The target is the ribonuclease P protein component from Microbacteriaceae: MLARRNRVTSGADYRIIVRRGRRTTTGTAVVSALAGPDDAPTRFGFIISKKVGNAVTRNLVRRRLKAVSAGLLHSVPPGTSIVIRVLPGMERTAWDTLQEEMASAVTRAVRTI

The starting antibody Fv, with its heavy (HC) and light (LC) chains each numbered sequentially: VH: QVQLQESGPGLVKPSETLSLTCTVSGFSVTEYAWHWVRQAPGKGLEWLGVIYDDGDTYYNTPFTSRLTISVDTSKNQFSLKLSSVTAADTAVYYCARNKKGAFDHWGQGTLVTVSS VL: EIVLTQSPDFQSVTPKEKVTITCRASQSVSSYLHWYQQKPDQSPKLLIKHASTLASGIPSRFSGSGSGTDFTLTINSLEAEDAATYYCQQDFDFPFTFGQGTKLEIK

Backbone model:
């Protein structure tokens, strides 16, 4: 669904995106967006704590976020790095609501970077 | 086409407040992050701070107690107030748009002189 | 705070020659390094963003390279209109900082 080149893979990158990135929120997530070079791929990363649920629940949330993120690749400027930190409650969020909230939060974050 | 124009008094007395406004045309002030940068005569560029569309601000460390950046969406403007000025605050003040980390549009700059 | 140190501070150069200006960061800024040109009595003008990407409308004789701590602005075949002061700037972390500037003059 989301290719490896479109994923944030290093812990150092996660820390910088969270620290420096433009933050927007929903009731169930904090979205951090950091601009980068136009010739780099847009990347998504996910932080899903054990407070969200057991391993099965966290894997389901991760798959849903990967699907949402894959759908947003074309609407996000190239070179953007995005980290989605999941808050408790996302595991119970309806699919359509999750898509709408993530699209809105990502769009707002990238508008001002 | 984005245009930025600084305005305000060119002369400010020591200990008073320097107040400048940047008028934005071509885009809504809510669409980008907006910055103030200054340049003392014969010196380099110094970043002062940023304001985001939700009113969130970050200021350069030496200015955290004296600087206020604000936005007026109804006038499509953002503003700078620098309190307790001294001669060291004499500079050309620029407003600038930041896009993806770089300042791609700058105002023409306005010289503010702090003198008795 | 991340300090950017440019070299040289000043250079007098002959038209059509290649000019190299360096910027060294006190800690890694990855590729979050940008270059500006400022002519006397004018606002800065963006030349290069993210170390190597040419800004819109900038002549192809300008190029940038580097990542991490060491960055280079190159002007291939200098023209008279390139006489200016050049600044690097990082947005890797707050506060944003500029280099001290490099002034180029034409012989």
């Amino acid at each position: 669904m989301l290719a490896r080149r479109n994923r944030v893979t290093s812990g150092a990158d996660y820390r910088i995106i969270v620290r420096r990135g433009r933050r927007t929120t929903t009731g169930t997530a904090v979205v951090s967006a950091l601009a980068g070079p136009d010739d780099a791929p847009t990347r998504f990363g996910f932080i899903i704590s054990k407070k969200v649920g057991n391993a099965v629940t966290r894997n389901l949330v991760r798959r849903r976020l990967k699907a949402v993120s894959a759908g947003l690749l074309h609407s996000v400027p190239p070179g953007t790095s995005i980290v989605i930190r999941v808050l408790p409650g996302m595991e119970r969020t309806a699919w359509d609501t999750l898509q709408e909230e993530m699209a809105s939060a990502v769009t707002r974050a990238v508008r001002t970077i | 086409q984005v245009q930025l124009q600084e305005s305000g008094p060119g002369l400010v007395k020591p200990s008073e407040t320097l107040s400048l406004t940047c008028t934005v045309s071509g885009f809504s002030v809510t669409e980008y992050a907006w910055h103030w940068v200054r340049q003392a005569p014969g010196k380099g560029l110094e970043w002062l701070g940023v304001i985001y569309d939700d009113g969130d601000t970050y200021y350069n460390t030496p200015f955290t107690s004296r600087l206020t950046i604000s936005v007026d969406t109804s006038k499509n403007q953002f503003s700078l107030k620098l309190s307790s000025v001294t001669a060291a605050d004499t500079a050309v003040y620029y407003c600038a748009r930041n896009k993806k980390g770089a300042f791609d549009h700058w105002g023409q700059g306005t010289l503010v002189t702090v003198s008795s | 705070e991340i300090v950017l140190t440019q070299s040289p501070d000043f250079q007098s150069v002959t038209p059509k020659e290649k000019v190299t200006i360096t910027c060294r960061a006190s800690q890694s800024v990855s590729s979050y390094l940008h270059w500006y040109q400022q002519k006397p009595d004018q606002s800065p003008k963006l030349l290069i963003k993210h170390a190597s990407t040419l800004a819109s409308g900038i002549p192809s004789r300008f190029s940038g390279s580097g990542s991490g701590t060491d960055f280079t602005l190159t002007i291939n075949s200098l023209e008279a209109e390139d006489a200016a002061t050049y600044y690097c700037q990082q947005d890797f972390d707050f506060p944003f900082t500029f280099g001290q500037g490099t002034k180029l003059e034409i012989k």

All structures and changes in binding described here are computed predictions, not measurements.

## Variant 1: LC F92->D

LC F92, in CDR-L3, rests against target I16. Is LC F92->D predicted to be affinity-enhancing, affinity-reducing or neutral?

Result: Strongly affinity-reducing in the prediction. No reliable bound structure emerges, probably because a charged carboxylate is a poor partner for hydrophobic isoleucine. The starting design remains the template, the best design so far.

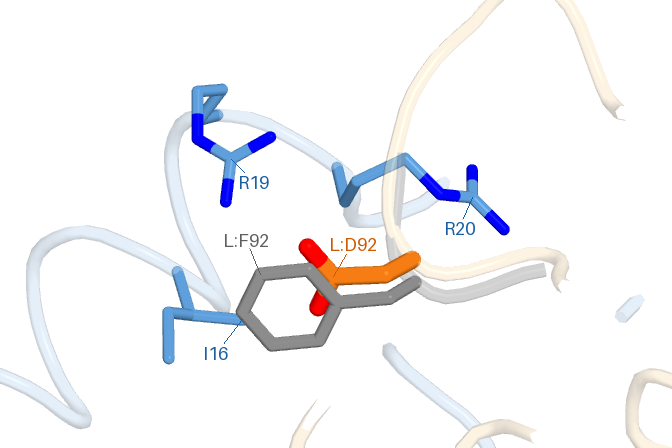
LC F92->D beside target I16, R19 and R20, with the old side chain gray, the new one orange and target residues blue. The close-ups each come from a single predicted structure, whose polar contacts are dashed; the text counts only contacts that most of the models share.

## Variant 2: HC Y32->D

HC Y32, in CDR-H1, only grazes target T112. How does HC Y32->D change binding?

Result: It severely erodes predicted binding, and the antibody cannot be placed with confidence. Losing so slight a contact hardly explains this; a negative charge may be unwelcome here.

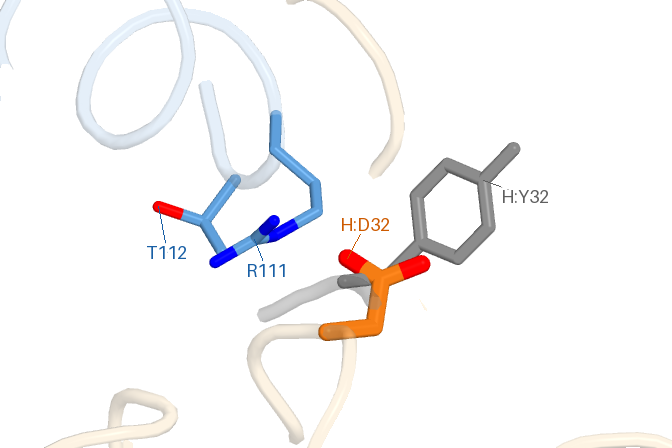
HC Y32->D near target R111 and T112.

## Variant 3: HC N98->S + LC Y32->F

HC N98, in CDR-H3, has no lasting target contact. LC Y32, in CDR-L1, lies against target L34 and hydrogen-bonds to the A35 backbone. Does HC N98->S + LC Y32->F strengthen binding?

Result: No, predicted binding gets weaker, and the bound arrangement is uncertain. Phenylalanine lacks tyrosine's hydrogen-bonding hydroxyl, a plausible cause, though either substitution could be responsible.

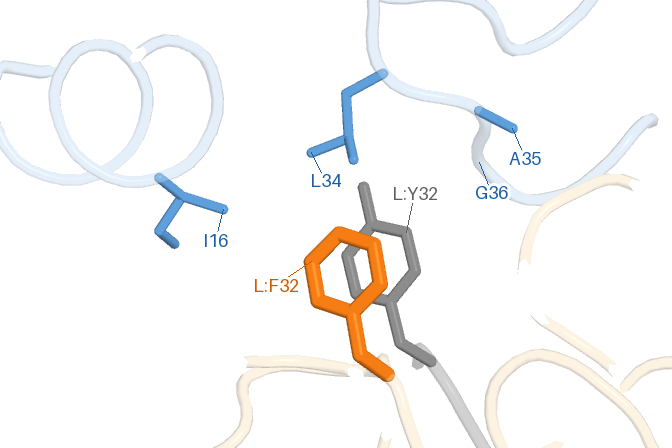
LC Y32->F with target I16, L34, A35 and G36.

## Variant 4: LC H50->N

HC and LC both reach the target, with LC H50 in CDR-L2 covering target loop residues G36 and P37. Does LC H50->N enhance affinity, reduce it or leave it unchanged?

Result: It greatly reduces predicted affinity, leaving no dependable model of the complex. Asparagine probably cannot replace the flat ring lying against this loop.

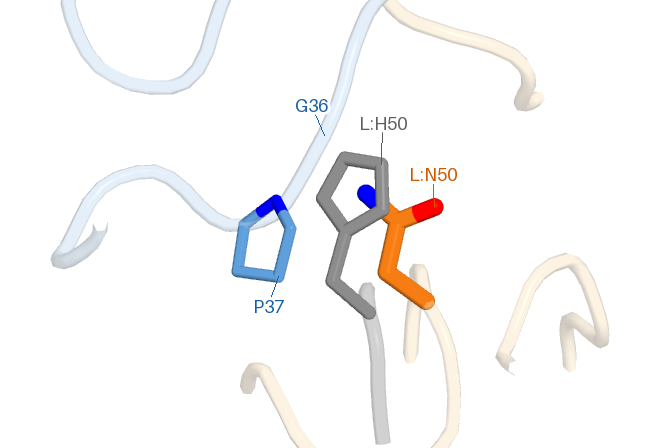
LC H50->N against target G36 and P37.

## Variant 5: HC Y52->T + LC Y32->F

HC Y52, in CDR-H2, leans on target R22, while LC Y32 meets target L34 and the A35 backbone. What does HC Y52->T + LC Y32->F do to binding?

Result: It sharply erodes predicted binding, and no convincing complex forms. Losing the HC ring and the LC hydroxyl may both matter.

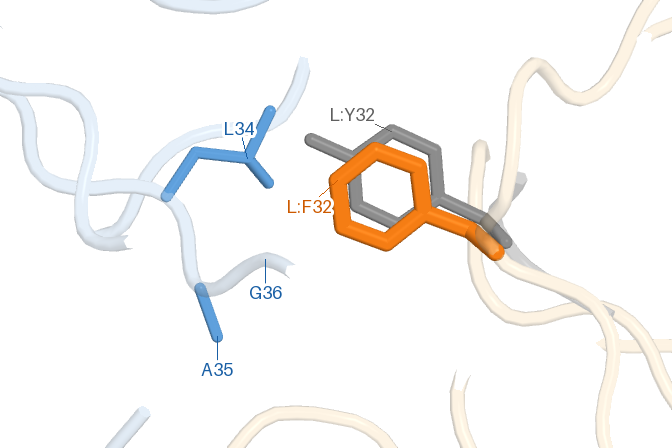
LC Y32->F near target L34, A35 and G36, with the variant overlaid on the template's pose.

## Variant 6: HC E31->D

HC E31, in CDR-H1, brushes target R111 and T112. Does HC E31->D strengthen binding?

Result: Yes, it strengthens predicted binding. The shorter acid makes the same marginal contacts, so they do not explain the gain. This variant becomes the template.

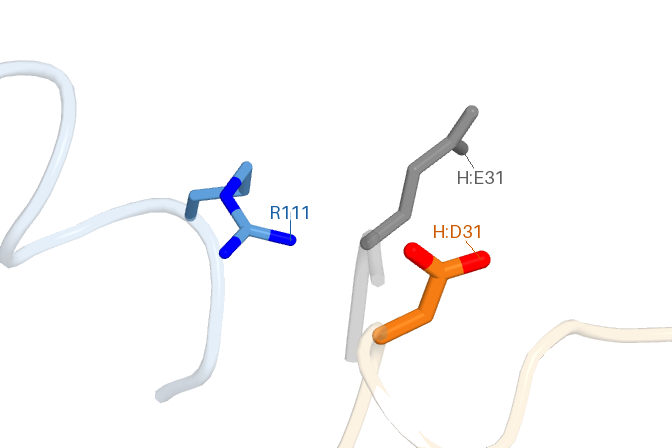
HC E31->D beside target R111.

## Variant 7: HC Y32->G + HC D56->Q

In this template, neither HC Y32 nor HC D56, in CDR-H2, touches the target consistently. Is HC Y32->G + HC D56->Q affinity-enhancing, affinity-reducing or neutral?

Result: Affinity-enhancing, as modelled, and both substitutions are carried forward. The HC G32 backbone hydrogen-bonds to that of target R111, and HC Q56 skims target R22 and R23. Removing the ring may let the backbones approach, but this comparison cannot divide the credit.

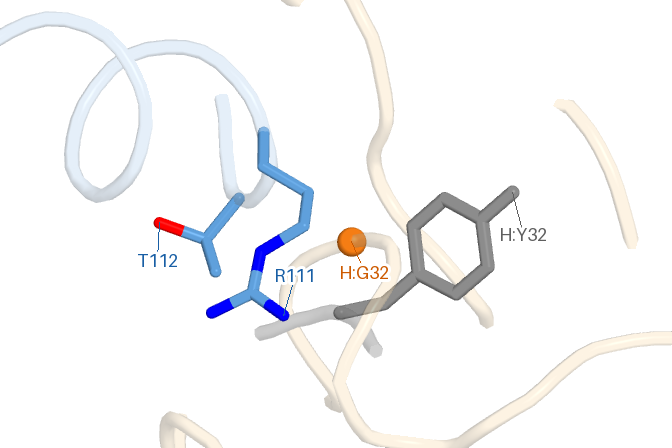
HC Y32->G with target R111 and T112.

## Variant 8: LC F92->L

LC F92 still sits against I16, on a target helix. How does LC F92->L affect binding?

Result: It boosts predicted binding and joins the template. LC L92 keeps the contact with target I16, and LC Y32 regains its hydrogen bond to the target A35 backbone, absent from the preceding template. Leucine may preserve the hydrophobic match while letting nearby residues settle.

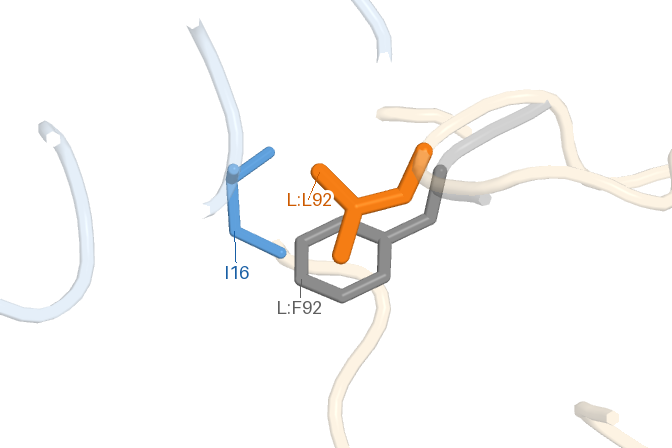
LC F92->L against target I16.

## Variant 9: LC L92->Y

LC L92 now supplies the contact with target I16. Does LC L92->Y tighten binding?

Result: No, predicted binding stays about the same. Tyrosine also rests on target I16, suggesting that several side chains with ample nonpolar surface can serve. The template keeps leucine.

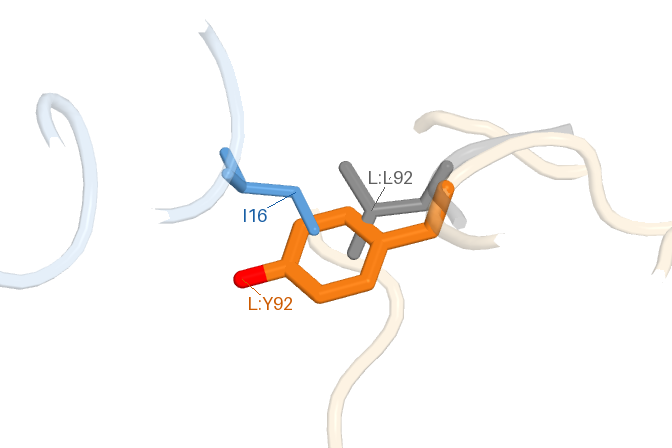
LC L92->Y against target I16.

## Variant 10: HC G32->Y

HC G32 shares a backbone hydrogen bond with target R111. Would HC G32->Y be classed as affinity-enhancing, affinity-reducing or neutral?

Result: Affinity-reducing, by prediction. Tyrosine loses that bond and merely grazes target T112. HC Y52 leaves target T112, and HC K99 loses its hydrogen bond to the target R111 backbone. A new salt bridge from HC D31 to target R111 and packing of HC K100 against target A35 do not compensate. The ring probably obstructs close approach.

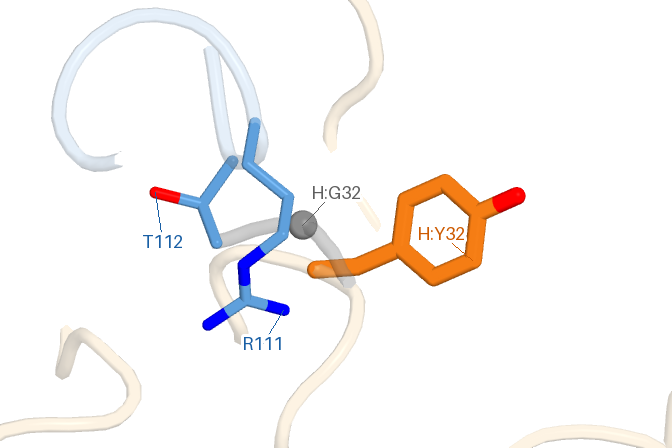
HC G32->Y near target R111 and T112.

## Variant 11: HC D53->N + LC D91->W

HC D53, in CDR-H2, forms salt bridges with target R22 and R111. LC D91, in CDR-L3, holds target R20 through a salt bridge and a backbone hydrogen bond. How does HC D53->N + LC D91->W change binding?

Result: It erodes predicted binding drastically, with no trustworthy bound structure. Removing acids that face arginines is a likely cause, and tryptophan may add crowding, but their separate effects are unknown.

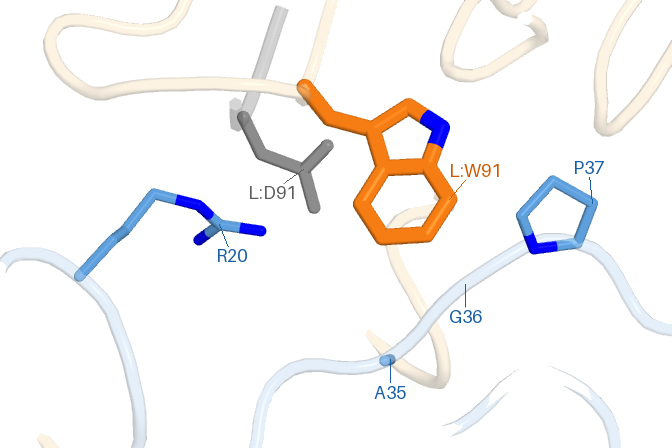
LC D91->W with target R20, A35, G36 and P37.

## Variant 12: HC D53->E + HC N98->Q

HC D53 pairs with target R22 and R111, while HC N98 lightly touches target T112. Does HC D53->E + HC N98->Q strengthen binding?

Result: No, computed binding gets weaker. HC E53 keeps the salt bridges, and HC Q98 brushes target R20 and T112. These contacts leave the decline unexplained, though either longer side chain might fit less comfortably.

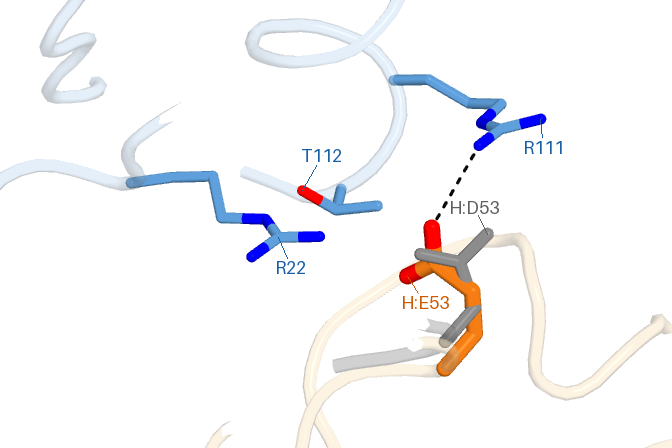
HC D53->E among target R22, R111 and T112.

## Variant 13: HC D31->E

HC D31 makes only glancing contact with target R111. Is HC D31->E favorable, unfavorable or neutral for affinity?

Result: Neutral in the prediction, so aspartate stays. Glutamate lies more fully against target R111 without evident benefit. The earlier preference for aspartate apparently depends on the surrounding residues.

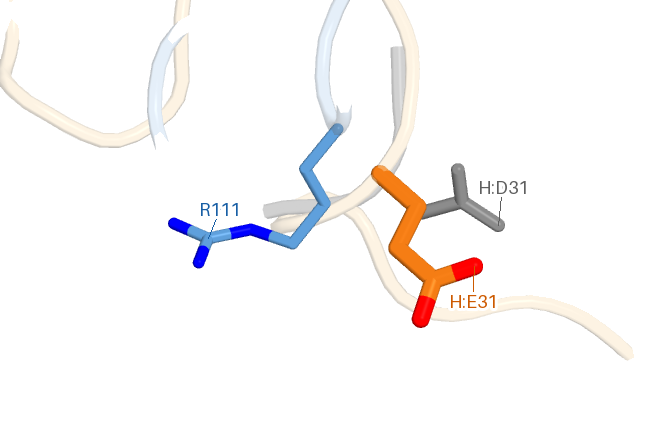
HC D31->E beside target R111.

## Variant 14: HC Y52->Q

HC Y52 nestles against target R22 and T112. What happens to binding with HC Y52->Q?

Result: Predicted binding erodes badly. Glutamine contacts and hydrogen-bonds to target R22 but gives up T112. Hydrogen bonds also disappear from the HC T30 and HC G32 backbones to target R111, and from HC Y58 to target R23. The aromatic ring seems to brace this whole region.

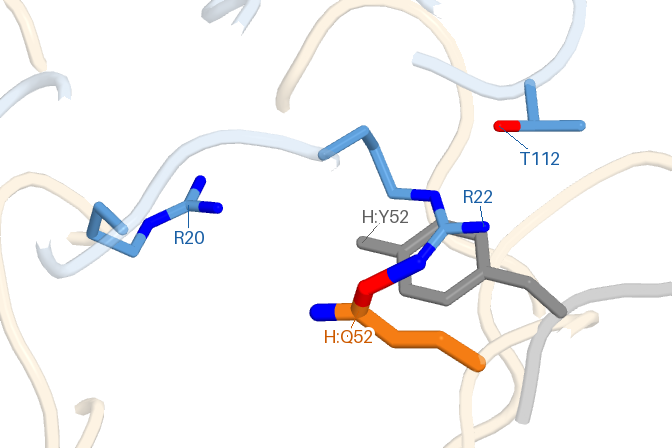
HC Y52->Q with target R20, R22 and T112.

## Variant 15: HC Q56->D

HC Q56 sits at the fringe of target strand residues R22 and R23. Does HC Q56->D strengthen binding?

Result: No, predicted binding gets much weaker. Aspartate gains a salt bridge to target R22, but HC Y58 loses its hydrogen bond to target R23. Another acid beside HC D53 and HC D54 may concentrate too much charge and shift the loop.

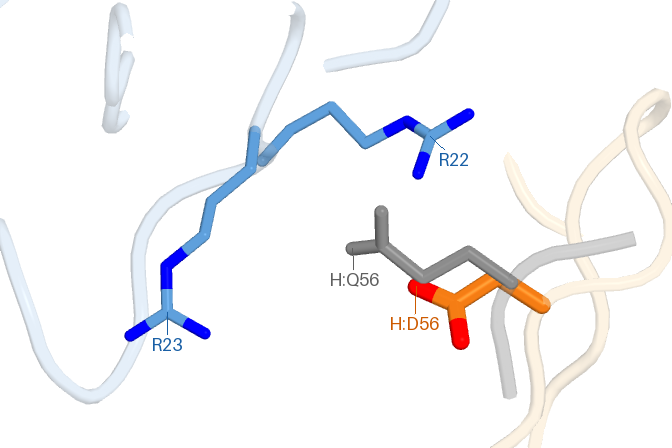
HC Q56->D near target R22 and R23.

## Variant 16: HC D31->T + HC Y52->L

HC D31 just reaches target R111, and HC Y52 presses against target R22 and T112. Is HC D31->T + HC Y52->L affinity-enhancing, affinity-reducing or neutral?

Result: Strongly affinity-reducing, as computed, with no well-defined complex. Loss of the ring is the likelier cause, given the HC Y52->Q result, although threonine may contribute.

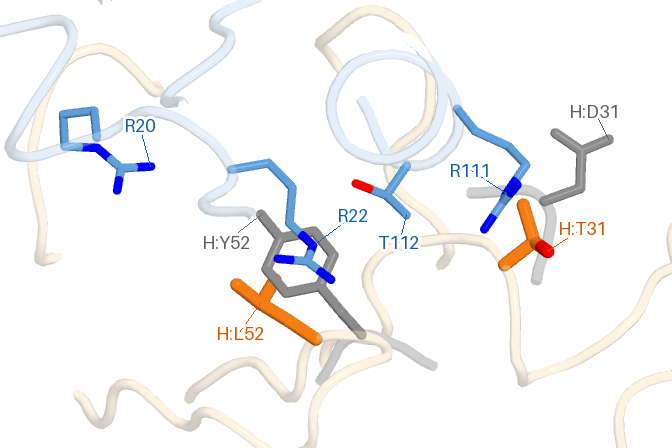
HC D31->T + HC Y52->L with target R20, R22, R111 and T112.

## Variant 17: HC G32->L

HC G32 meets target R111 backbone to backbone. How does HC G32->L alter binding?

Result: It erodes predicted binding. Leucine trades that hydrogen bond for faint contacts with target R111, T112 and I113. HC D31 gains a salt bridge to target R111, but HC Y52 loses target T112 and HC K99 loses its bond to the target R111 backbone. The resemblance to tyrosine's effect suggests that bulk is the problem.

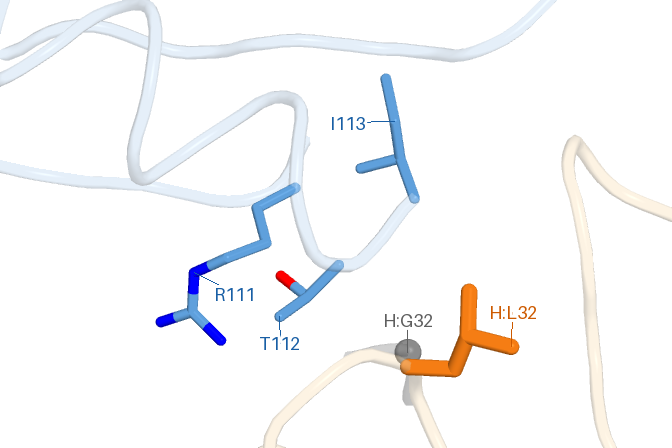
HC G32->L beside target R111, T112 and I113.

## Variant 18: HC K100->L + LC S30->R

HC K100, in CDR-H3, shares a backbone hydrogen bond with target I113. LC S30, in CDR-L1, has no regular partner on the target. Does HC K100->L + LC S30->R strengthen binding?

Result: Yes, it strengthens predicted binding, and both substitutions enter the template. HC L100 keeps the backbone bond and tucks against target A35, P77 and I113, while LC R30 forms a salt bridge with target D13. Leucine suits the nonpolar patch and arginine complements the acid, so either or both may account for the gain.

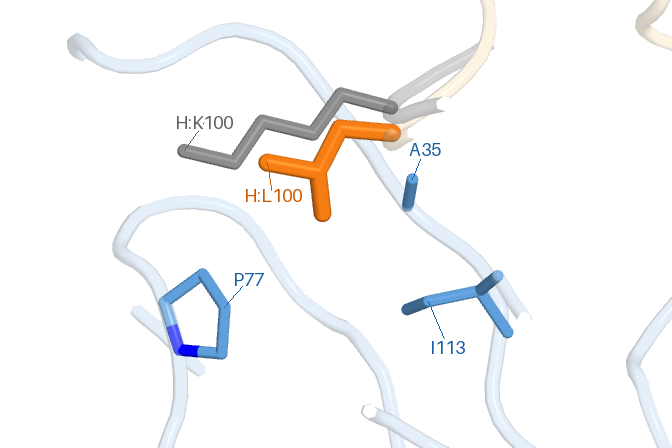
HC K100->L among target A35, P77 and I113.

## Which design ranks highest?

Variant 18 does, and it is predicted to bind far better than the start. It carries HC E31->D + HC Y32->G + HC D56->Q + HC K100->L + LC S30->R + LC F92->L.

Its sequence: VH: QVQLQESGPGLVKPSETLSLTCTVSGFSVTDGAWHWVRQAPGKGLEWLGVIYDDGQTYYNTPFTSRLTISVDTSKNQFSLKLSSVTAADTAVYYCARNKLGAFDHWGQGTLVTVSS VL: EIVLTQSPDFQSVTPKEKVTITCRASQSVRSYLHWYQQKPDQSPKLLIKHASTLASGIPSRFSGSGSGTDFTLTINSLEAEDAATYYCQQDLDFPFTFGQGTKLEIK

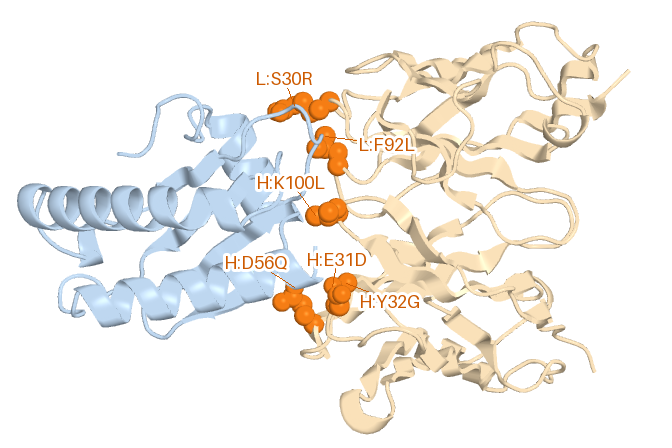
The final complex, with the target pale blue, the antibody pale orange and side chains that differ from the start as orange spheres.

## What does this target want from a binder?

The predictions favor well-placed acids and aromatic rings around the target's arginines. HC D53 and HC D54 pair with target R22, against which HC Y52 lies, and HC Y58 hydrogen-bonds to target R23. LC D91, LC F94 and LC F96 surround target R20, while LC D93 pairs with target R19.

Near the target's C-terminus, they favor glycine at HC 32, which joins HC T30 and HC K99 in hydrogen-bonding to target R111. In that setting, either acid serves at HC 31. Along target L34 to P37, they favor retaining LC Y32 and LC H50, and against target I16, leucine or tyrosine at LC 92. Leucine at HC 100 and arginine at LC 30 are favored as a pair, matching a nonpolar patch and target D13, respectively.

The predictions argue against bulk at HC 32 and against removing the rings at HC 52 or LC 50. They also disfavor aspartate at HC 32, at LC 92 and at HC 56, where neutral glutamine does much better: even on this arginine-rich surface, an extra salt bridge can come with weaker predicted binding.